The target is a barstar (barnase inhibitor) domain-containing protein from Gordonia.

Target sequence: MPMSRFLSAAGGHGRVVGVWPGDDAPALSAGVRWVVVDAAEMSTIAALFDEFSRAWGFPGHFGRNKDAFDDCMRDLAGDVADGHEPSAYVTVIVNAEHLLRDDPDELRWFASSLGFYRDHYRDVARPTATFAAILVTAPDLAEGVETCWRRAGSPVAILEA

Starting minibinder sequence: GFEELKERTEALRRRFKPLIRKRERSPEDKKEMAEIVREAKELKAKLEKLIEEWEKEYGSNSEQYEKMNYYRRIVRYYILKGQ

Predicted structure:
């Protein structure tokens, strides 16, 4: 699936997560606000909170719990001036095969959470925006990552690297 | 039980979505939103009690725990956005 088709579908009712089976980062357009998080640094839920907080710039009083994470992820626009809002918010998760490897049961929570955030940006945020996540992993690991996410209840799109 | 709370939350969702999407709300819309928030608070309390009982017996991070918590997160969101 091409990146542009994936992002268009993610902004509607399509899949919110794509697997990028490549050794390089995907190219994203200038209107997309995107961050990189490293799943090798996110083996536990606590480490995931810290890496997302660093990458997205969560407020210093971030409570490092699931409800606080939901609140911060629905506020990615931050202080952006009117008329300069991004068309999309994308989290690029590199080394995705390592995500939550020491807390594997937490993947179901994390995977289901991305739909909550997509629904917020599509339905409530003004202006509306696309929200998506991209799982970056080597080509020979992509099938395993796809299976892991599908078993967690989140079917993924396979992107053209 | 959980199936009743799930169904009540889905009914509340159908009332919430049209109102939150409006740019301007009438006095009737504001009254309906206040009722939605009141019901969401009741549902949240009941869901939290059920989740606590489940967690004590079976722990967290199970499929059933995450299903119940999913609905708690929905009603929590309605409270936050409906005030």
């Amino acid at each position: 699936m091409p990146m542009s088709r994936f992002l268009s579908a993610a902004g509607g009712h399509g899949r919110v997560v794509g697997v990028w089976p490549g050794d390089d980062a995907p190219a994203l357009s200038a209107g997309v606000r995107w961050v990189v998080v490293d799943a090798a640094e996110m083996s536990t839920i606590a480490a995931l909170f810290d890496e997302f907080s660093r990458a997205w710039g969560f407020p210093g009083h971030f409570g490092r719990n699931k409800d606080a994470f939901d609140d911060c992820m629905r506020d990615l626009a931050g202080d952006v001036a009117d008329g300069h809002e991004p068309s999309a918010y994308v989290t690029v998760i590199v080394n995705a095969e390592h995500l939550l490897r020491d807390d594997p049961d937490e993947l179901r929570w994390f995977a289901s959470s991305l739909g909550f955030y997509r629904d917020h940006y599509r339905d409530v945020a003004r202006p509306t925006a696309t929200f998506a996540a991209i799982l970056v992993t080597a080509p020979d690991l992509a099938e395993g990552v796809e299976t892991c996410w599908r078993r967690a209840g989140s079917p993924v799109a396979i992107l053209e690297a | 039980g959980f199936e009743e709370l799930k169904e009540r939350t889905e009914a509340l969702r159908r009332r919430f979505k049209p109102l939150i999407r409006k740019r301007e709300r009438s006095p009737e819309d504001k009254k309906e939103m206040a009722e939605i928030v009141r019901e969401a608070k009741e549902l949240k309390a009941k869901l939290e009690k059920l989740i606590e009982e489940w967690e004590k017996e079976y722990g967290s991070n199970s499929e059933q725990y995450e299903k119940m918590n999913y609905y708690r997160r929905i009603v929590r969101y309605y409270i936050l956005k409906g005030q």

Every structure and outcome here is a computer prediction, and none has been measured in a lab.

## Lys17Val

Lys17, in the binder's first helix, sits close to another positive charge, the target's Arg122. The predicted interaction between the target and the Lys17Val mutant benefits greatly.

Val17 rests against the target's Val124, so the gain probably comes from trading charge repulsion for a hydrophobic contact. Elsewhere, the binder's Tyr70, Arg73 and Arg76 pick up hydrogen bonds, while its Ile20, Asn61 and Glu66 lose packing. This mutant becomes the template, the design on which further substitutions are made and against which they are judged.

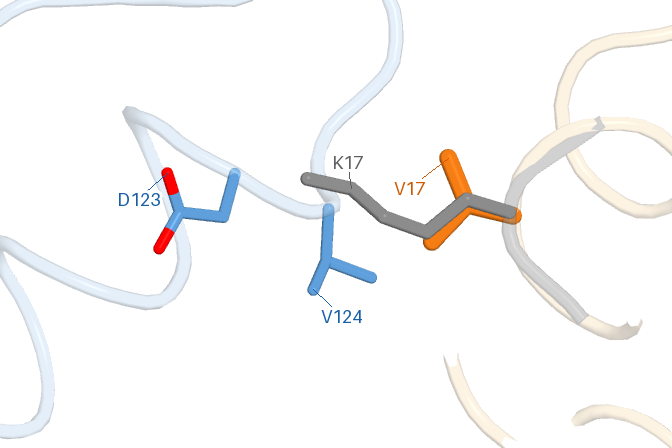
Lys17Val beside target Asp123 and Val124, with the old side chain in gray, the new one in orange and target residues in blue. In every panel, a dashed line is a polar contact in that particular model; only those that persist from model to model count as bonds in the text.

## Arg73Val

From the binder's third helix, Arg73 forms a salt bridge with target Asp70, hydrogen bonds to Ser113 and lies against Phe116. Predicted affinity for the Arg73Val mutant goes down sharply.

The binder docks differently, with Val73 against target Trp34, Val35 and Val36. A short, uncharged side chain presumably cannot anchor it at the original site.

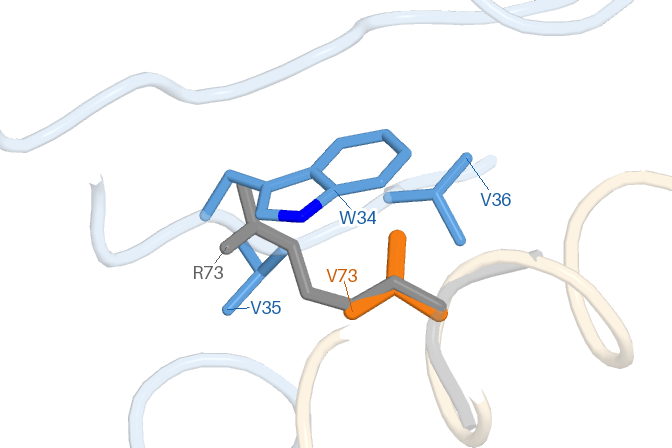
Arg73Val with target Trp34, Val35 and Val36.

## Arg23Lys

Arg23, in a binder loop, pairs with the target's Asp82. In the Arg23Lys mutant, the modelled bond with the target is far weaker than in the template.

The binder can no longer be placed reliably, so there are no new contacts to interpret. Since lysine keeps the charge, arginine's reach or its broad hydrogen-bonding tip may be what matters.

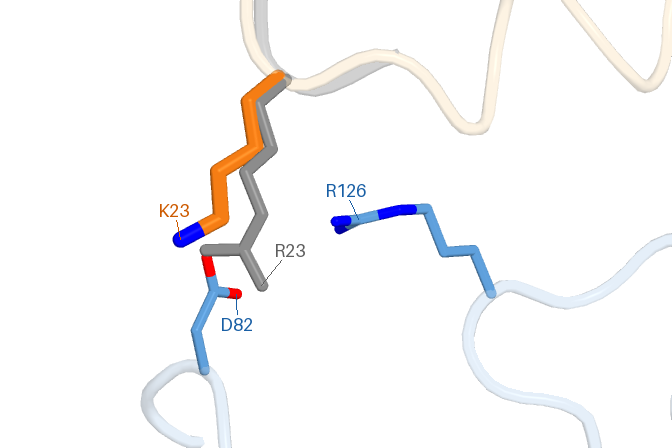
Arg23Lys overlaid on the template's pose, with target Asp82 and Arg126.

## Val17Arg

The template's Val17 touches target Val124. Given Val17Arg, predicted binding drops steeply.

Arg17 lands near target Arg122, and the binder shifts, bringing its own Arg21 near that same charge. Lysine and arginine both fare poorly at position 17, which points to electrostatic repulsion.

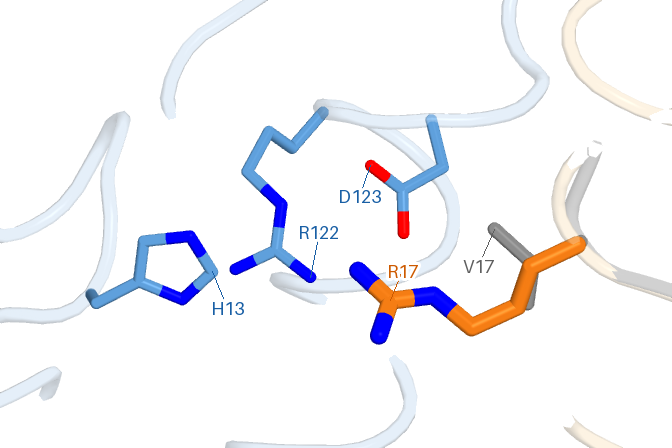
Val17Arg with target His13, Arg122 and Asp123.

## Ile20Phe

Ile20, in the binder's first helix, makes no consistent contact with the target. The computed interaction benefits from Ile20Phe.

Phe20 reaches target Val124, and its backbone hydrogen bonds to target Arg126, although binder Leu80 loses its packing against target Asp71. The larger ring seems to span a gap that isoleucine leaves open. The substitution joins the template.

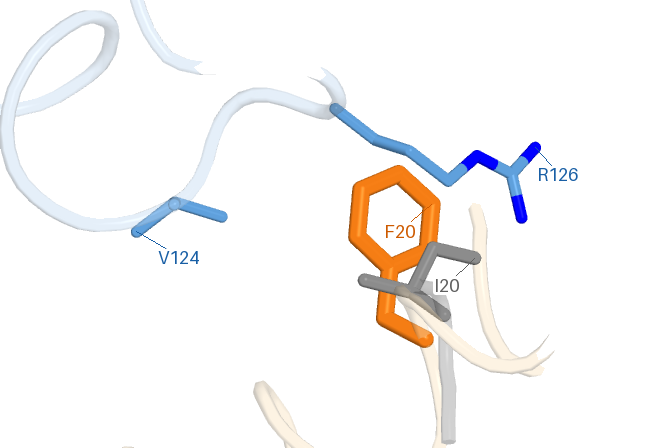
Ile20Phe with target Val124 and Arg126.

## Phe16Gln

One helical turn away, binder Phe16 only grazes target Val124. Expected affinity for the Phe16Gln mutant goes down a long way.

No dependable pose emerges, and the loss of so light a contact does not explain that. The ring may help hold the binder's own helices together, a job for which polar glutamine is poorly suited.

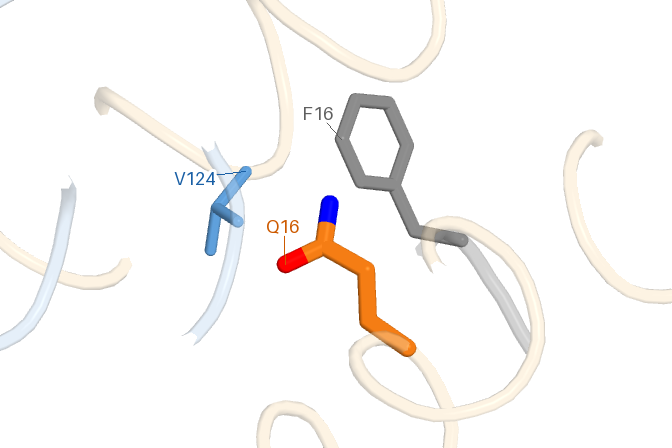
Phe16Gln with target Val124.

## Phe20Tyr

Binder Phe20 meets target Val124 with its ring and Arg126 with its backbone. In the Phe20Tyr mutant, the predicted bond with the target is much weaker than in the template.

Tyr20 keeps both contacts and also leans on Arg126, but binder Val17 leaves Val124, and binder Arg73 and Arg76 lose hydrogen bonds. Accommodating the extra hydroxyl may disturb the wider interface, even as binder Arg13 and Tyr78 gain contacts with target Asp119.

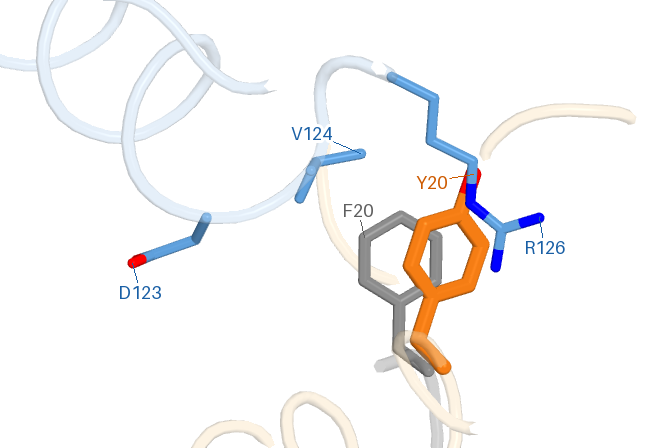
Phe20Tyr with target Asp123, Val124 and Arg126.

## Tyr70Ile

Tyr70, in the binder's third helix, sits against target Phe116 and hydrogen bonds to Asp119. Given Tyr70Ile, modelled binding stays about level.

Ile70 gives up the hydrogen bond but still touches Phe116, now joined by binder Ile74. Hydrophobic cover for that ring appears to be enough. The template keeps Tyr70.

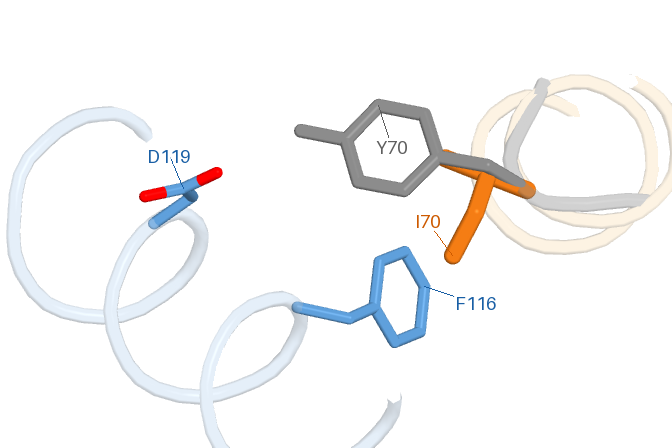
Tyr70Ile with target Phe116 and Asp119.

## Phe20Leu

Phe20Leu replaces the binder ring that lies on target Val124 with a branched aliphatic side chain. The predicted interaction suffers badly.

Leu20 still touches Val124, but binder Val17 no longer does, and backbone hydrogen bonds involving target Arg74, Ala125 and Arg126 disappear. With isoleucine, leucine and tyrosine all trailing phenylalanine, this position seems to favor a flat, wholly nonpolar ring.

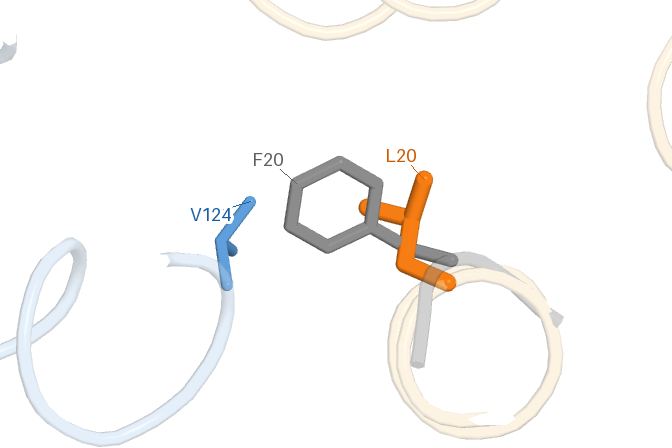
Phe20Leu with target Val124.

## Tyr77Lys

Tyr77, in the binder's third helix, nestles among target Arg74, His120 and Val124. Computed affinity for the Tyr77Lys mutant goes down sharply.

Lys77 forms salt bridges with target Asp67, Asp70 and Asp71, but it leaves His120 and Val124 and sits near the positive Arg74. Binder Arg72 also loses its bridge to Asp67. The new charge pairs apparently cannot repay the lost aromatic packing.

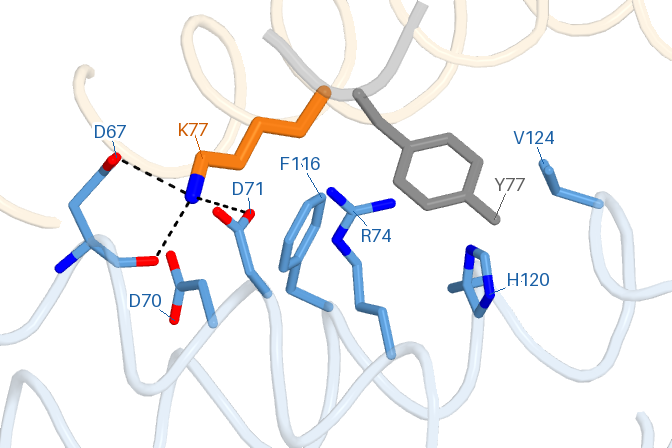
Tyr77Lys with target Asp67, Asp70, Asp71, Arg74, Phe116, His120 and Val124.

## Asn61Gly

Asn61, in a binder loop, brushes target Asp105 and Arg108. In the Asn61Gly mutant, the bond with the target is predicted to be far weaker than in the template.

The Gly61 backbone hydrogen bonds to Arg108, but distant contacts break, including binder Val17 with target Val124 and binder Arg72 with target Asp67. Glycine's flexibility may alter the loop and with it the seating of the helices.

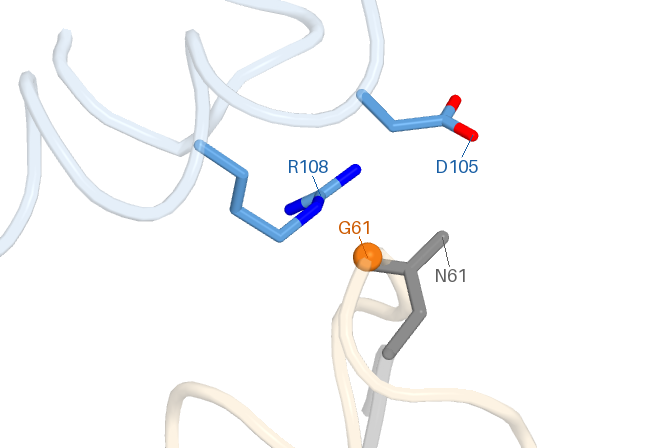
Asn61Gly with target Asp105 and Arg108.

## Arg73Leu

Binder Arg73 combines polar links to target Asp70 and Ser113 with packing against Phe116. Given Arg73Leu, expected binding drops heavily.

Leu73 keeps the Phe116 contact and a backbone hydrogen bond to target Arg74, but both side-chain polar links vanish and the pose shifts. Taken with the valine mutant, this suggests that hydrophobic bulk cannot stand in for arginine's charged tip.

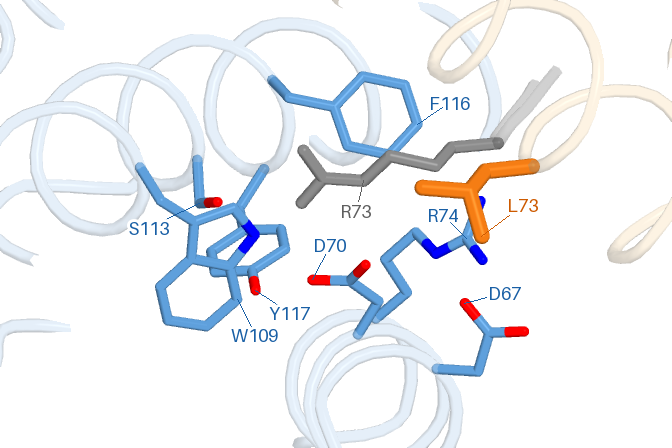
Arg73Leu with target residues including Asp70, Arg74, Ser113 and Phe116.

## Arg72Lys

Next door, binder Arg72 makes a salt bridge with target Asp67. The modelled interaction between the target and the Arg72Lys mutant suffers.

Lys72 finds no lasting partner on the target. It carries the same charge, but probably lacks the length or geometry to hold the aspartate.

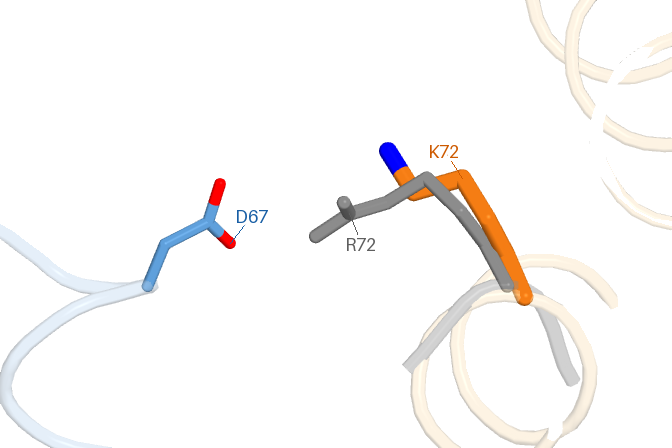
Arg72Lys with target Asp67.

## Ile74Ser

Ile74, in the binder's third helix, makes only glancing contact with target Phe116. Predicted affinity for the Ile74Ser mutant goes up.

Ser74 merely skims target Arg74 and Phe116, so its own contacts do not explain the gain. A smaller side chain may let the binder settle differently: its Arg13 now meets target Val124, its Phe20 moves from Val124 to target Arg126, and its Asn61 hydrogen bonds to target Lys66. Ser74 is carried into the template.

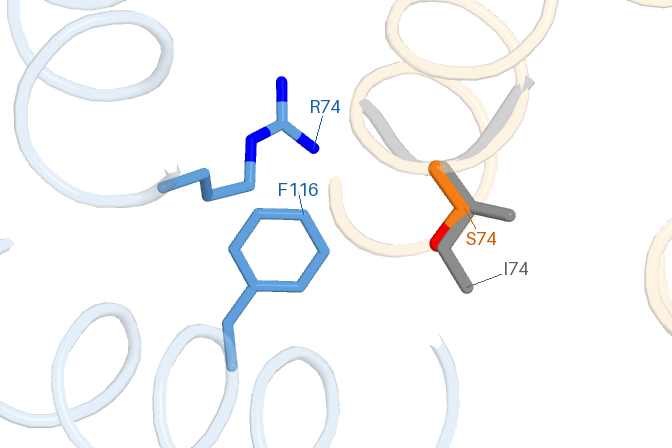
Ile74Ser with target Arg74 and Phe116.

## Val17Glu

In this template, binder Val17 still rests on target Val124. In the Val17Glu mutant, the computed bond with the target is weaker.

Glu17 loses that packing and only brushes target Asp123. Both signs of charge trail valine here, so the hydrophobic contact itself probably matters, beyond simply avoiding repulsion.

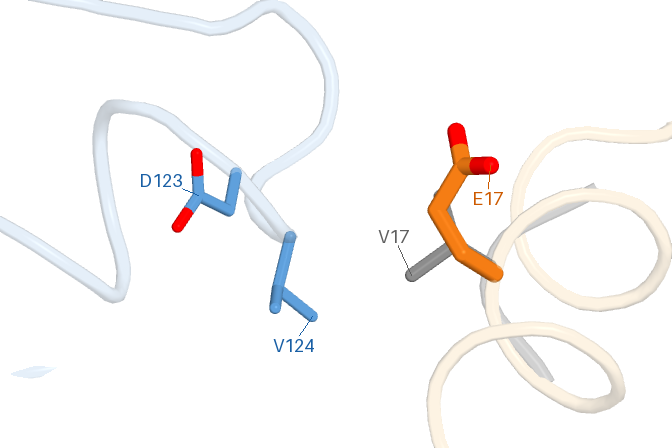
Val17Glu with target Asp123 and Val124.

## Leu80Lys

Leu80, near the end of the binder's third helix, has a faint contact with target Asp71. Given Leu80Lys, predicted binding stays roughly level.

Lys80 lies against Asp71 and forms a salt bridge with it. The cost of stripping water from both charges may cancel the benefit of pairing them. Leu80 stays in the template.

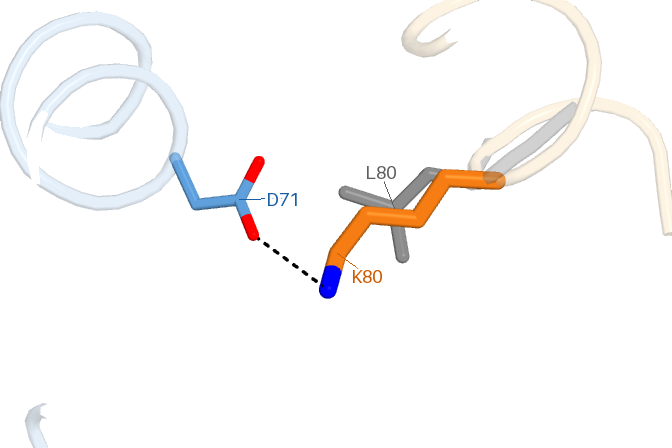
Leu80Lys with target Asp71.

## Asn61Lys

Binder Asn61 now hydrogen bonds to target Lys66, Glu106 and the backbone of Asp105, and through its own backbone to Arg108. The modelled interaction is essentially unaffected by Asn61Lys.

Lys61 exchanges that network for packing and a salt bridge with Asp105, apparently an even trade. This fits the idea that glycine's trouble lies in loop flexibility, although it was tested on an earlier template. Asn61 is retained.

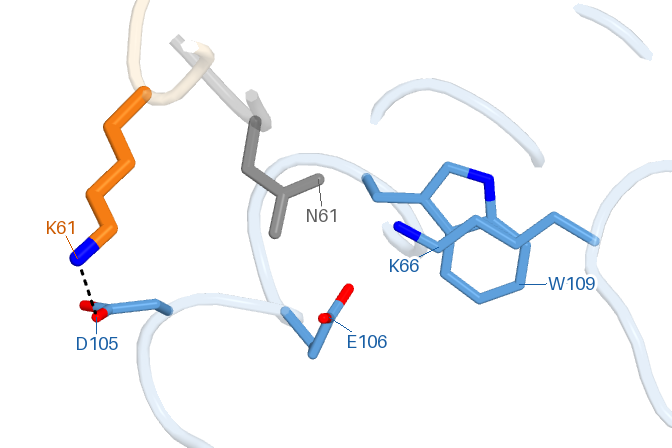
Asn61Lys with target Lys66, Asp105, Glu106 and Trp109.

## What this target wants

The best design of the series is Lys17Val/Ile20Phe/Ile74Ser, which has a confidently modelled interface and is predicted to bind far better than the starting sequence.

Its sequence: GFEELKERTEALRRRFVPLFRKRERSPEDKKEMAEIVREAKELKAKLEKLIEEWEKEYGSNSEQYEKMNYYRRSVRYYILKGQ

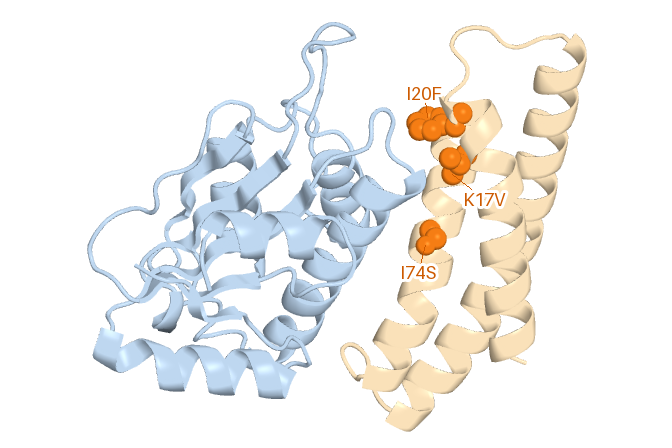
The final complex, with the target in pale blue, the binder in pale orange and the side chains that differ from the start as orange spheres.

The predictions favor a binder whose third helix presents arginines to the target's acidic Asp67, Asp70 and Asp71. Binder Arg73 outperforms valine and leucine, and Arg72 outperforms lysine; Arg76 also forms salt bridges there but was never varied. On the same helix, aromatic Tyr77 is much preferred to lysine against target Arg74, His120 and Val124. Binder position 70 can cover target Phe116 with either tyrosine or isoleucine, while position 74 does better with a small serine than with isoleucine.

Facing the target's Val124 and Arg126, the predictions favor nonpolar side chains on the binder's first helix: valine at 17 and phenylalanine at 20. They disfavor charge at 17, especially positive charge near target Arg122, and even close relatives of phenylalanine at 20.

They also favor keeping the binder's Phe16 and Arg23 and avoiding glycine at 61, where asparagine and lysine serve about equally. Extra salt bridges are no shortcut: one at binder position 80 brings no predicted gain, and those made at the expense of aromatic packing at 77 come with a large predicted loss.